# Editing a nanobody against a Sphingomonas plasmid stabilization protein

The starting design is a nanobody that lies across a largely helical face of its target, a plasmid stabilization protein from an unclassified Sphingomonas. All structures and binding outcomes here are computed, not measured.

Target: MILRWSQTARDDLTDILLHIAADDPAMALRFIDGLTTVGEALLDAPRGYPIVDGIRAKNIRRRSYRGYGLYYRVMGERLTILRVLHGARDVHSLLDKNPATD

Starting nanobody: QVQLVETGGGLVQAGGSLRLSCAASGNGYRWLTSGWFRQAPGKQRELVAAILGDGILTYADSVKGRFTISRDNTKGSVYLQMNSLKPEDTAVYYCAAILLSEYRPASLYWGRGTQVTVSS

Here is the predicted structure of the unmutated complex.
């Protein structure tokens, strides 16, 4: 199984890193390292995390890490992380607009 | 004790190029999230570029298209290629990296910095 980060998820990570680094550069590096490590670890249990209910897009799962949600989909031999979002903000709107094939 | 050492800094004319290198003292380290920060006199330290997990690259807006971060996984070195340099790029540049070894948990290390001066 192959892990991929969509372009939008990469942009999410960049925004998170830059936001934290403005105040605490050391924390920014540690936090982003944690997020990406949790993302890689999804390969250990690709279908082990809850499916997000109540959205138009199907088969999107969520794993939590320190106030963030990693939103991903498993299709065949690909695990794609679609978004990395703080809390449960307008997730339904954001995920319904997210490209599935980045 | 692990020390990150930056090399490649110096004085260069505007429009010129420099290549910064960062290496760890010793060997046997896996380089995880790594990056370059810079600090000009009287300013806050800011992120310049980083390599995240899975090799995701991140750049500050002010350096996009001019700077390129890279890593040599066999040597465990991190580089910053800086092209089209501007006087605004004048700063002390710091390497930072999370290093993992079989003897210690992953930890964040900082270099001592290397001066980059871009003359007009």
């Amino acid at each position: 199984m192959i892990l991929r980060w969509s372009q939008t998820a990469r942009d999410d990570l960049t925004d998170i890193l830059l936001h934290i680094a403005a105040d605490d550069p050391a924390m920014a590096l540690r936090f982003i390292d944690g997020l990406t490590t949790v993302g890689e670890a999804l390969l250990d249990a690709p279908r082990g995390y809850p499916i997000v209910d109540g959205i138009r897009a199907k088969n999107i799962r969520r794993r939590s890490y320190r106030g963030y949600g990693l939103y991903y989909r498993v299709m065949g031999e690909r695990l794609t992380i679609l978004r990395v979002l703080h809390g449960a903000r307008d997730v339904h709107s954001l995920l319904d607009k997210n490209p599935a094939t980045d | 004790q692990v020390q990150l050492v930056e090399t490649g800094g110096g004085l260069v004319q505007a429009g010129g190029s420099l290549r910064l290198s960062c290496a760890a003292s010793g060997n046997g380290y896996r380089w995880l999230t790594s990056g370059w920060f810079r600090q000009a006199p009287g300013k806050q330290r800011e992120l310049v570029a980083a390599i995240l997990g899975d090799g995701i690259l991140t750049y500050a807006d002010s350096v996009k298209g001019r700077f390129t971060i890279s890593r040599d996984n066999t040597k465990g070195s991190v580089y910053l290629q800086m092209n089209s340099l501007k006087p605004e790029d004048t700063a002390v540049y710091y390497c930072a990296a999370i290093l993992l070894s079989e003897y210690r948990p992953a930890s964040l290390y900082w270099g001592r910095g290397t001066q980059v001066t871009v003359s007009s």

Residues are numbered sequentially along each chain, without an antibody numbering scheme. The nanobody's CDR2 loop reaches from the target's Trp5 and Glu40 across to Leu17, while CDR1 and CDR3 meet at the target's Asp33. Framework residues Phe37, Leu47 and Trp110 cover a greasy stretch that includes the target's Leu18, Pro25 and Leu29. Every edit is to the nanobody.

## Thr58 to His

Thr58, in CDR2, hydrogen bonds to the target's Thr14 and rests against Leu17.

Q: Does the His58 mutant improve on the starting design?

A: No, predicted binding declines sharply. No reliable pose emerges. The ring may be a poor fit where a small hydroxyl and methyl sat.

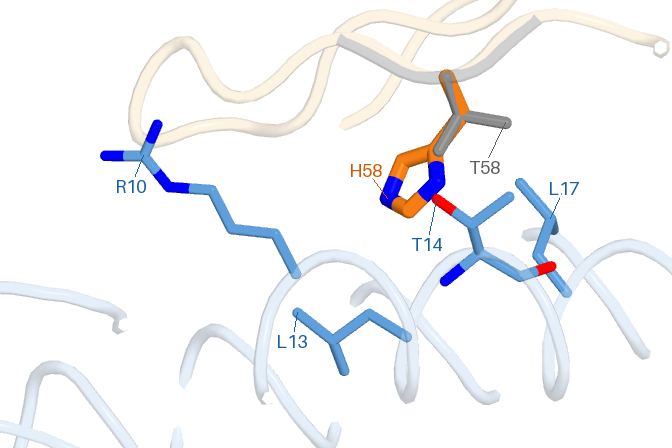
Thr58 to His, overlaid on the earlier pose near target Thr14 and Leu17, with the old side chain gray, the new one orange and target residues blue. Here and below, any dashes link polar atoms that lie close in one sampled model; only those that persist from model to model count as bonds in the text.

## Ile56 to Arg

Ile56, also in CDR2, leans on the target's Trp5 and Arg10.

Q: What happens to binding when the nanobody carries Arg56?

A: It probably deteriorates badly. The complex cannot be placed with confidence, but a positive charge beside the target's Arg10 is a plausible culprit.

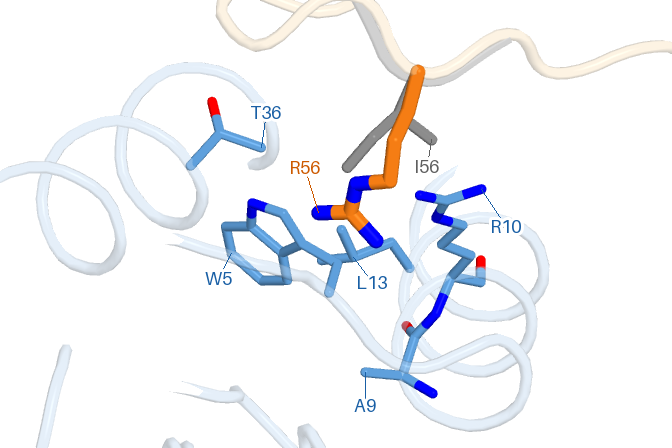
Ile56 to Arg, overlaid on the earlier pose near target Trp5 and Arg10.

## Gly53 to Asp and Thr58 to Leu

In CDR2, the backbone of Gly53 hydrogen bonds to the target's Thr36, and Thr58 bonds to Thr14.

Q: Is this pair a favourable change?

A: No, it is predicted to be very unfavourable, with no trustworthy pose. Leucine gives up a hydroxyl and aspartate adds a charge, but this mutant cannot separate their effects.

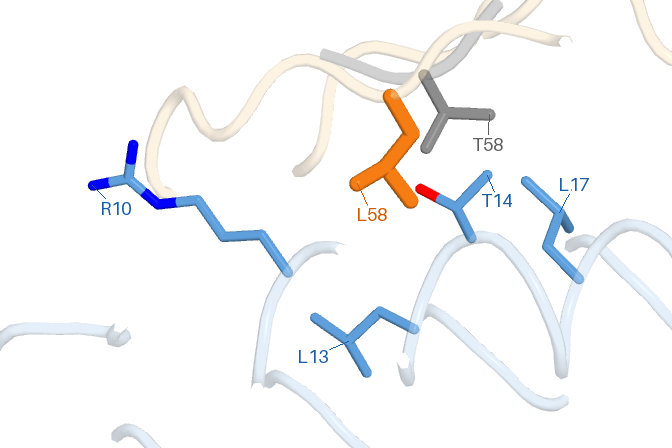
Thr58 to Leu, with target Thr14 and Leu17.

## Gly53 to Asp

This mutant changes only Gly53, the backbone partner of the target's Thr36.

Q: Does binding go up, down or stay flat?

A: Far down, in the prediction, and again the pose is uncertain. Asp53 is damaging by itself, perhaps because it crowds a close approach and brings acid near the target's Glu40. The effect of Leu58 remains unknown.

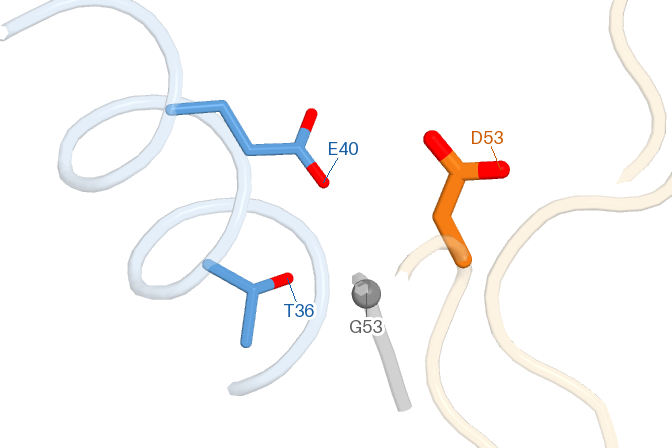
Gly53 to Asp, overlaid on the earlier pose near target Thr36 and Glu40.

## Thr33 to Asn

The nanobody's Thr33, in CDR1, hydrogen bonds to the target's Asp33 through both backbone and side chain.

Q: Does Asn33 improve on the best design so far?

A: No, modelled binding declines, and no dependable pose is found. Asparagine can also donate hydrogen bonds, but its longer reach may misplace them.

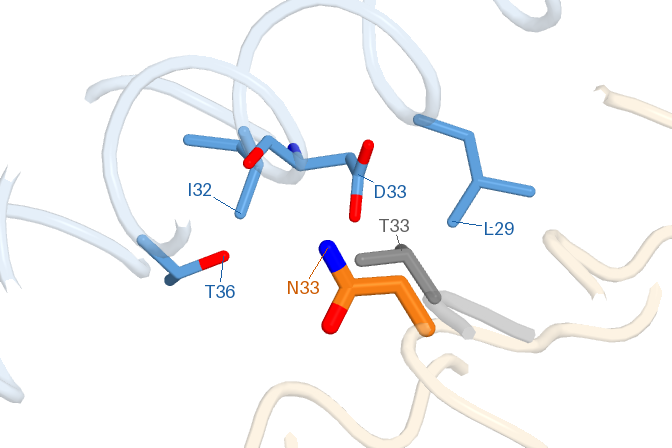
Thr33 to Asn, with target Leu29, Ile32 and Asp33.

## Leu52 to Tyr

Leu52, in CDR2, nestles against the target's Leu13 and Ile32.

Q: What does Tyr52 do to binding?

A: Binding probably deteriorates a great deal. The model settles on no convincing arrangement. A rigid ring with a polar tip may be too much for this hydrophobic patch.

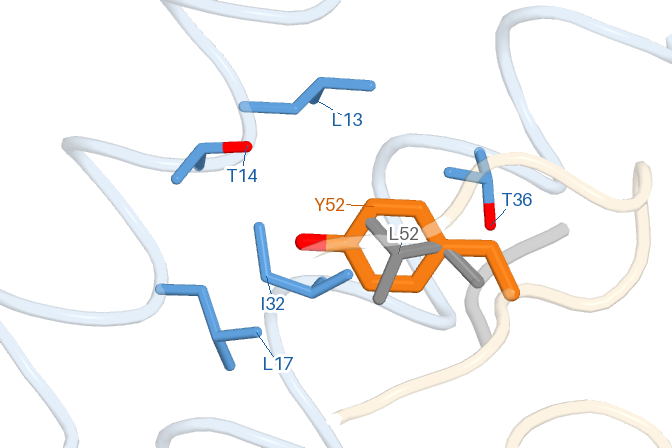
Leu52 to Tyr, overlaid on the earlier pose near target Leu13, Leu17 and Ile32.

## Leu52 to Gly

This edit removes the side chain that touches the target's Leu13 and Ile32.

Q: Is Gly52 favourable?

A: No, it is predicted to be unfavourable, and the pose is unreliable. Glycine presumably leaves the patch uncovered. Together with tyrosine, it suggests a need for a medium-sized aliphatic residue.

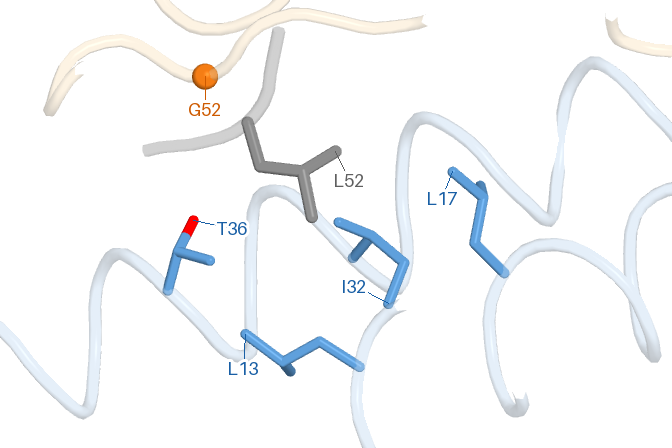
Leu52 to Gly, overlaid on the earlier pose near target Leu13 and Ile32.

## Arg104 to Pro

Arg104, in CDR3, has no lasting contact with the target.

Q: Up, down or flat with Pro104?

A: Predicted binding goes up, and the edit is carried forward. Pro104 makes no consistent contact either, so contacts do not explain the gain. Proline may stiffen the loop in a useful shape.

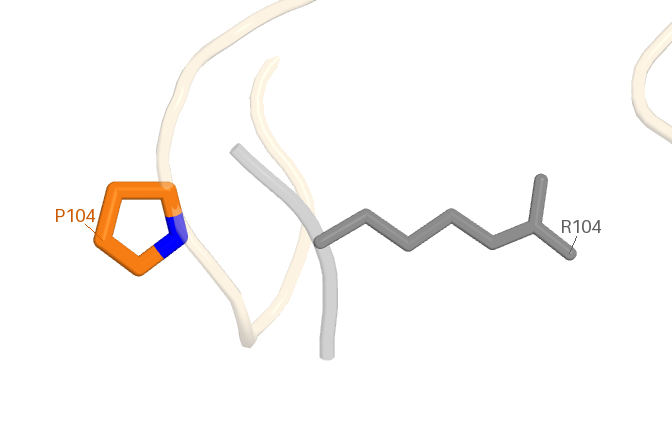
Arg104 to Pro, with the old nanobody overlaid on the new pose and no target residue near enough to draw.

## Gly53 to Thr and Ile56 to Ser

In the best design so far, Gly53 grazes the target's Thr36 and Glu40, while Ile56 lies against Trp5 and Arg10.

Q: Has binding improved with this pair?

A: No, computed binding has declined. Thr53 only brushes the target, Ser56 hardly reaches Arg10, and the nanobody's Thr33 loses its backbone bond to the target's Asp33. Crowding at 53 or lost packing at 56 could be responsible.

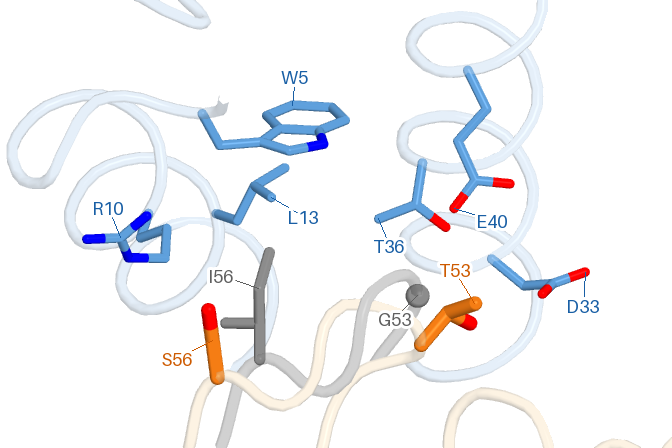
Gly53 to Thr and Ile56 to Ser, with target Trp5, Arg10, Thr36 and Glu40.

## Leu32 to Lys

Leu32, in CDR1, just skims the target's Asp33.

Q: What happens to binding with Lys32?

A: It probably improves, and Lys32 joins Pro104 in the best design so far. The lysine lies along the target's Asp33 and hydrogen bonds to Thr37, while the nanobody's Trp110 picks up the target's Leu29. A long, positive side chain likely suits this polar, acidic stretch.

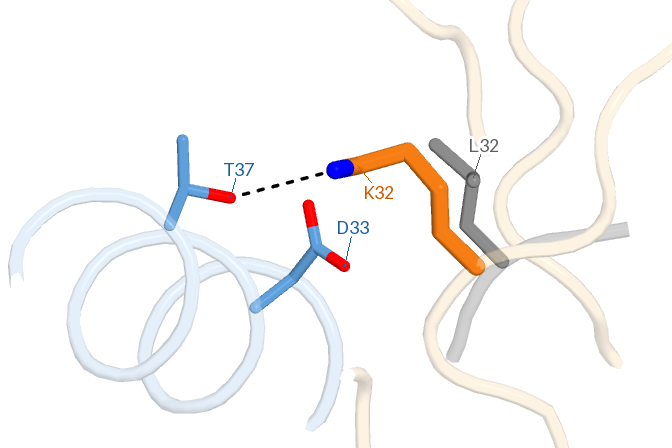
Leu32 to Lys, with target Asp33 and Thr37.

## Ile98 to Arg

Ile98, in CDR3, sits against the target's Leu29 and Asp33.

Q: Is Arg98 a favourable change?

A: No, the prediction is unfavourable. Arg98 forms a salt bridge with the target's Asp33 but also presses against its Arg30. The nanobody's Leu108 loses that arginine, and Trp110 loses the target's Leu29. Like-charge repulsion and disturbed packing may outweigh the bridge.

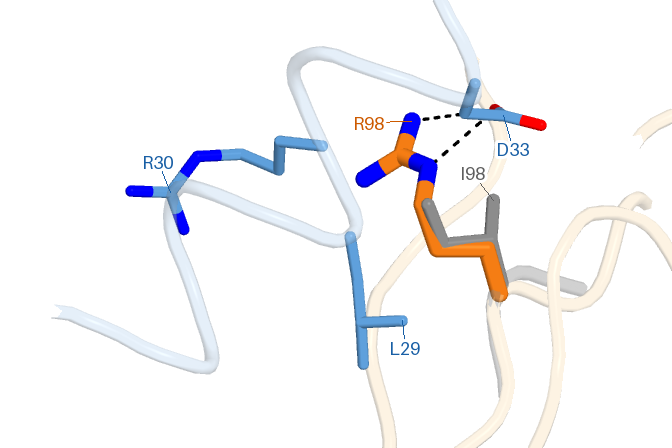
Ile98 to Arg, with target Leu29, Arg30 and Asp33.

## Arg30 to Gln and Asp54 to Trp

The nanobody's Arg30, in CDR1, lightly touches the target's Glu40. Asp54, in CDR2, hydrogen bonds to the target's Trp5 and sits near the like charge of Glu40.

Q: Does this pair send binding up, down or flat?

A: About flat, as modelled, so neither edit is kept. Gln30 has no stable contact, and Trp54 spreads over the target's Leu3, Trp5 and Glu40. Added packing and relief of repulsion may be offset by the lost hydrogen bond and Trp110's lost contact with the target's Leu29.

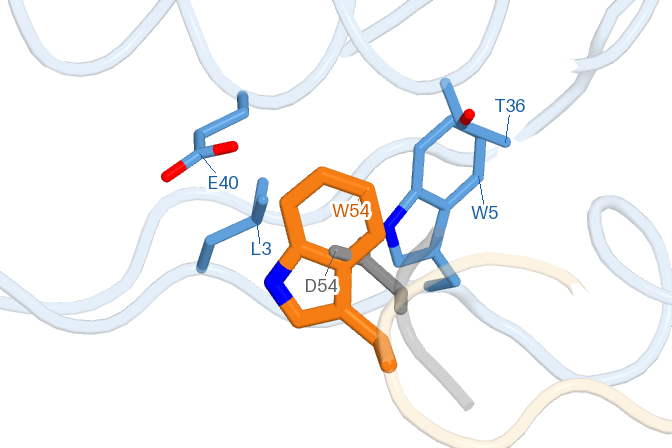
Asp54 to Trp, with target Leu3, Trp5 and Glu40.

## Ile56 to Phe and Ile98 to Leu

Ile56 touches the target's Trp5 and Arg10, and Ile98 touches its Leu29 and Asp33.

Q: Does this mutant beat the best design so far?

A: No, predicted binding is on a par, and the edits are dropped. Phe56 holds only the target's Arg10, and Leu98 trades Leu29 for Arg30. Both remain hydrophobic, which may explain why the pair is tolerated.

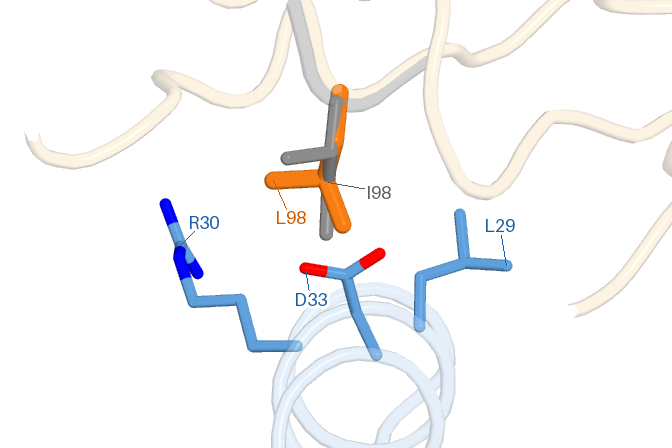
Ile98 to Leu, with target Leu29, Arg30 and Asp33.

## Thr58 to Asn

Thr58 now touches the target's Thr14, Leu17 and Leu18, still hydrogen bonding to Thr14.

Q: What does Asn58 do to binding?

A: It probably deteriorates steeply. Asn58 keeps the hydrogen bond and touches the target's Leu17, but loses the packing against Thr14 and Leu18. The bond alone seems insufficient, so threonine's compact, branched shape probably matters too.

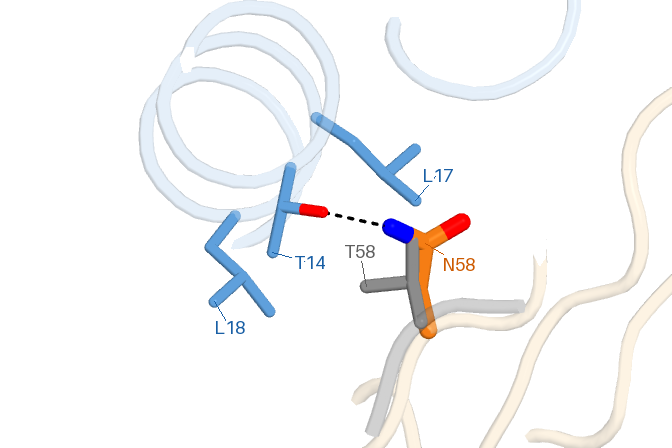
Thr58 to Asn, with target Thr14, Leu17 and Leu18.

## Gly53 to Leu and Thr58 to Glu

Gly53 sits lightly beside the target's Thr36 and Glu40, and Thr58 combines its bond to Thr14 with packing on the neighbouring leucines.

Q: Are these edits favourable?

A: No, they are predicted to be strongly unfavourable. Leu53 reaches the target's Trp5 and Thr36. Glu58 retains the packing but drops the hydrogen bond and puts a charge beside leucines. In CDR1, Lys32 swaps its bond to the target's Thr37 for a salt bridge with Asp33, and Thr33 loses its backbone bond. Either edit could be to blame.

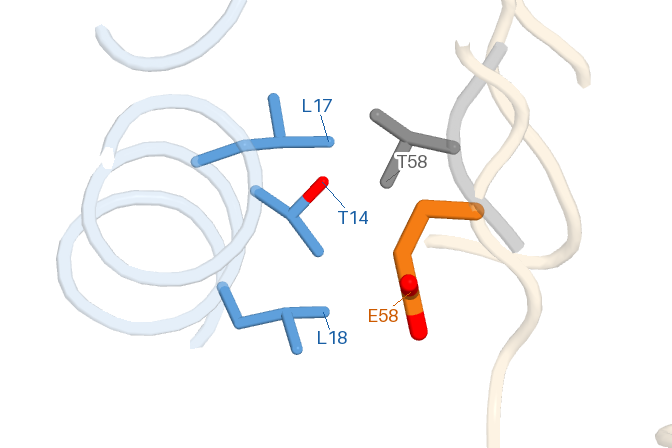
Thr58 to Glu, with target Thr14, Leu17 and Leu18.

## Leu52 to Ile and Ile98 to Pro

Leu52 contacts the target's Leu13 and Ile32, while Ile98 contacts its Leu29 and Asp33.

Q: Up, down or flat for this pair?

A: Up, by prediction, and both edits are kept. The pose shifts: Ile52 adds the target's Leu17 to its contacts, and Pro98 keeps only Asp33. Lys32 leaves the target's Asp33 and Thr37 for a salt bridge with Glu40. The nanobody's Thr33 loses its backbone bond but gains the target's Leu29. Fuller packing at 52 or a stiffer CDR3 may help, though neither edit is tested alone.

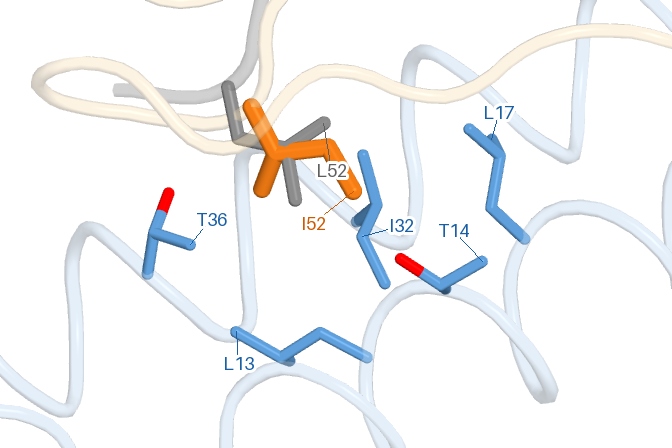
Leu52 to Ile, with target Leu13, Leu17 and Ile32.

## The final design

The best design overall carries Leu32 to Lys, Leu52 to Ile, Ile98 to Pro and Arg104 to Pro. It is predicted to bind far better than the start, with a confidently modelled interface.

Final nanobody: QVQLVETGGGLVQAGGSLRLSCAASGNGYRWKTSGWFRQAPGKQRELVAAIIGDGILTYADSVKGRFTISRDNTKGSVYLQMNSLKPEDTAVYYCAAPLLSEYPPASLYWGRGTQVTVSS

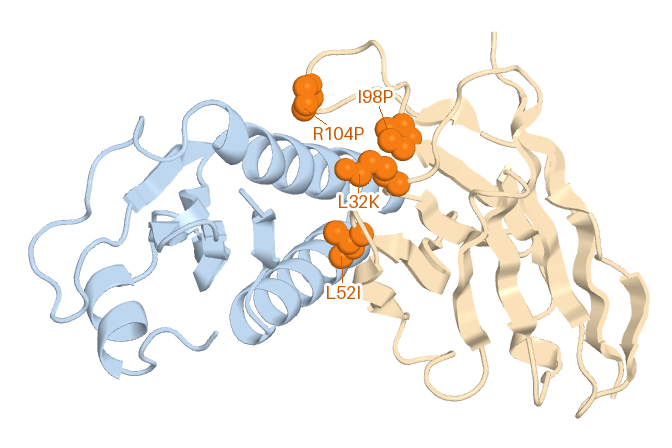
The final complex, with the target pale blue, the nanobody pale orange and the edited side chains as orange spheres.

## What this target wants

The predictions favor hydrophobic cover for the target's helices. That means a medium aliphatic residue at nanobody position 52 against the target's Leu13, Leu17 and Ile32, and a nonpolar one at 56 against Arg10. The nanobody's Phe37, Leu47, Leu108 and Trp110 extend that cover, though they are never varied.

For polar contacts, they favor the nanobody's Thr58 at the target's Thr14, its Thr33 at the target's Asp33, and its Lys32 near the acidic Asp33 and Glu40. In CDR3 they favor proline at 104 and accept it at 98 alongside Ile52. In the final model, the backbone of the nanobody's Pro105 and Ala106 hydrogen bonds to the target's Arg30.

The predictions argue against arginine at 56 or 98, beside the target's own arginines, and against tyrosine or glycine at 52. They also favor leaving Gly53 and Thr58 alone, since every mutant that changes either is predicted to bind worse.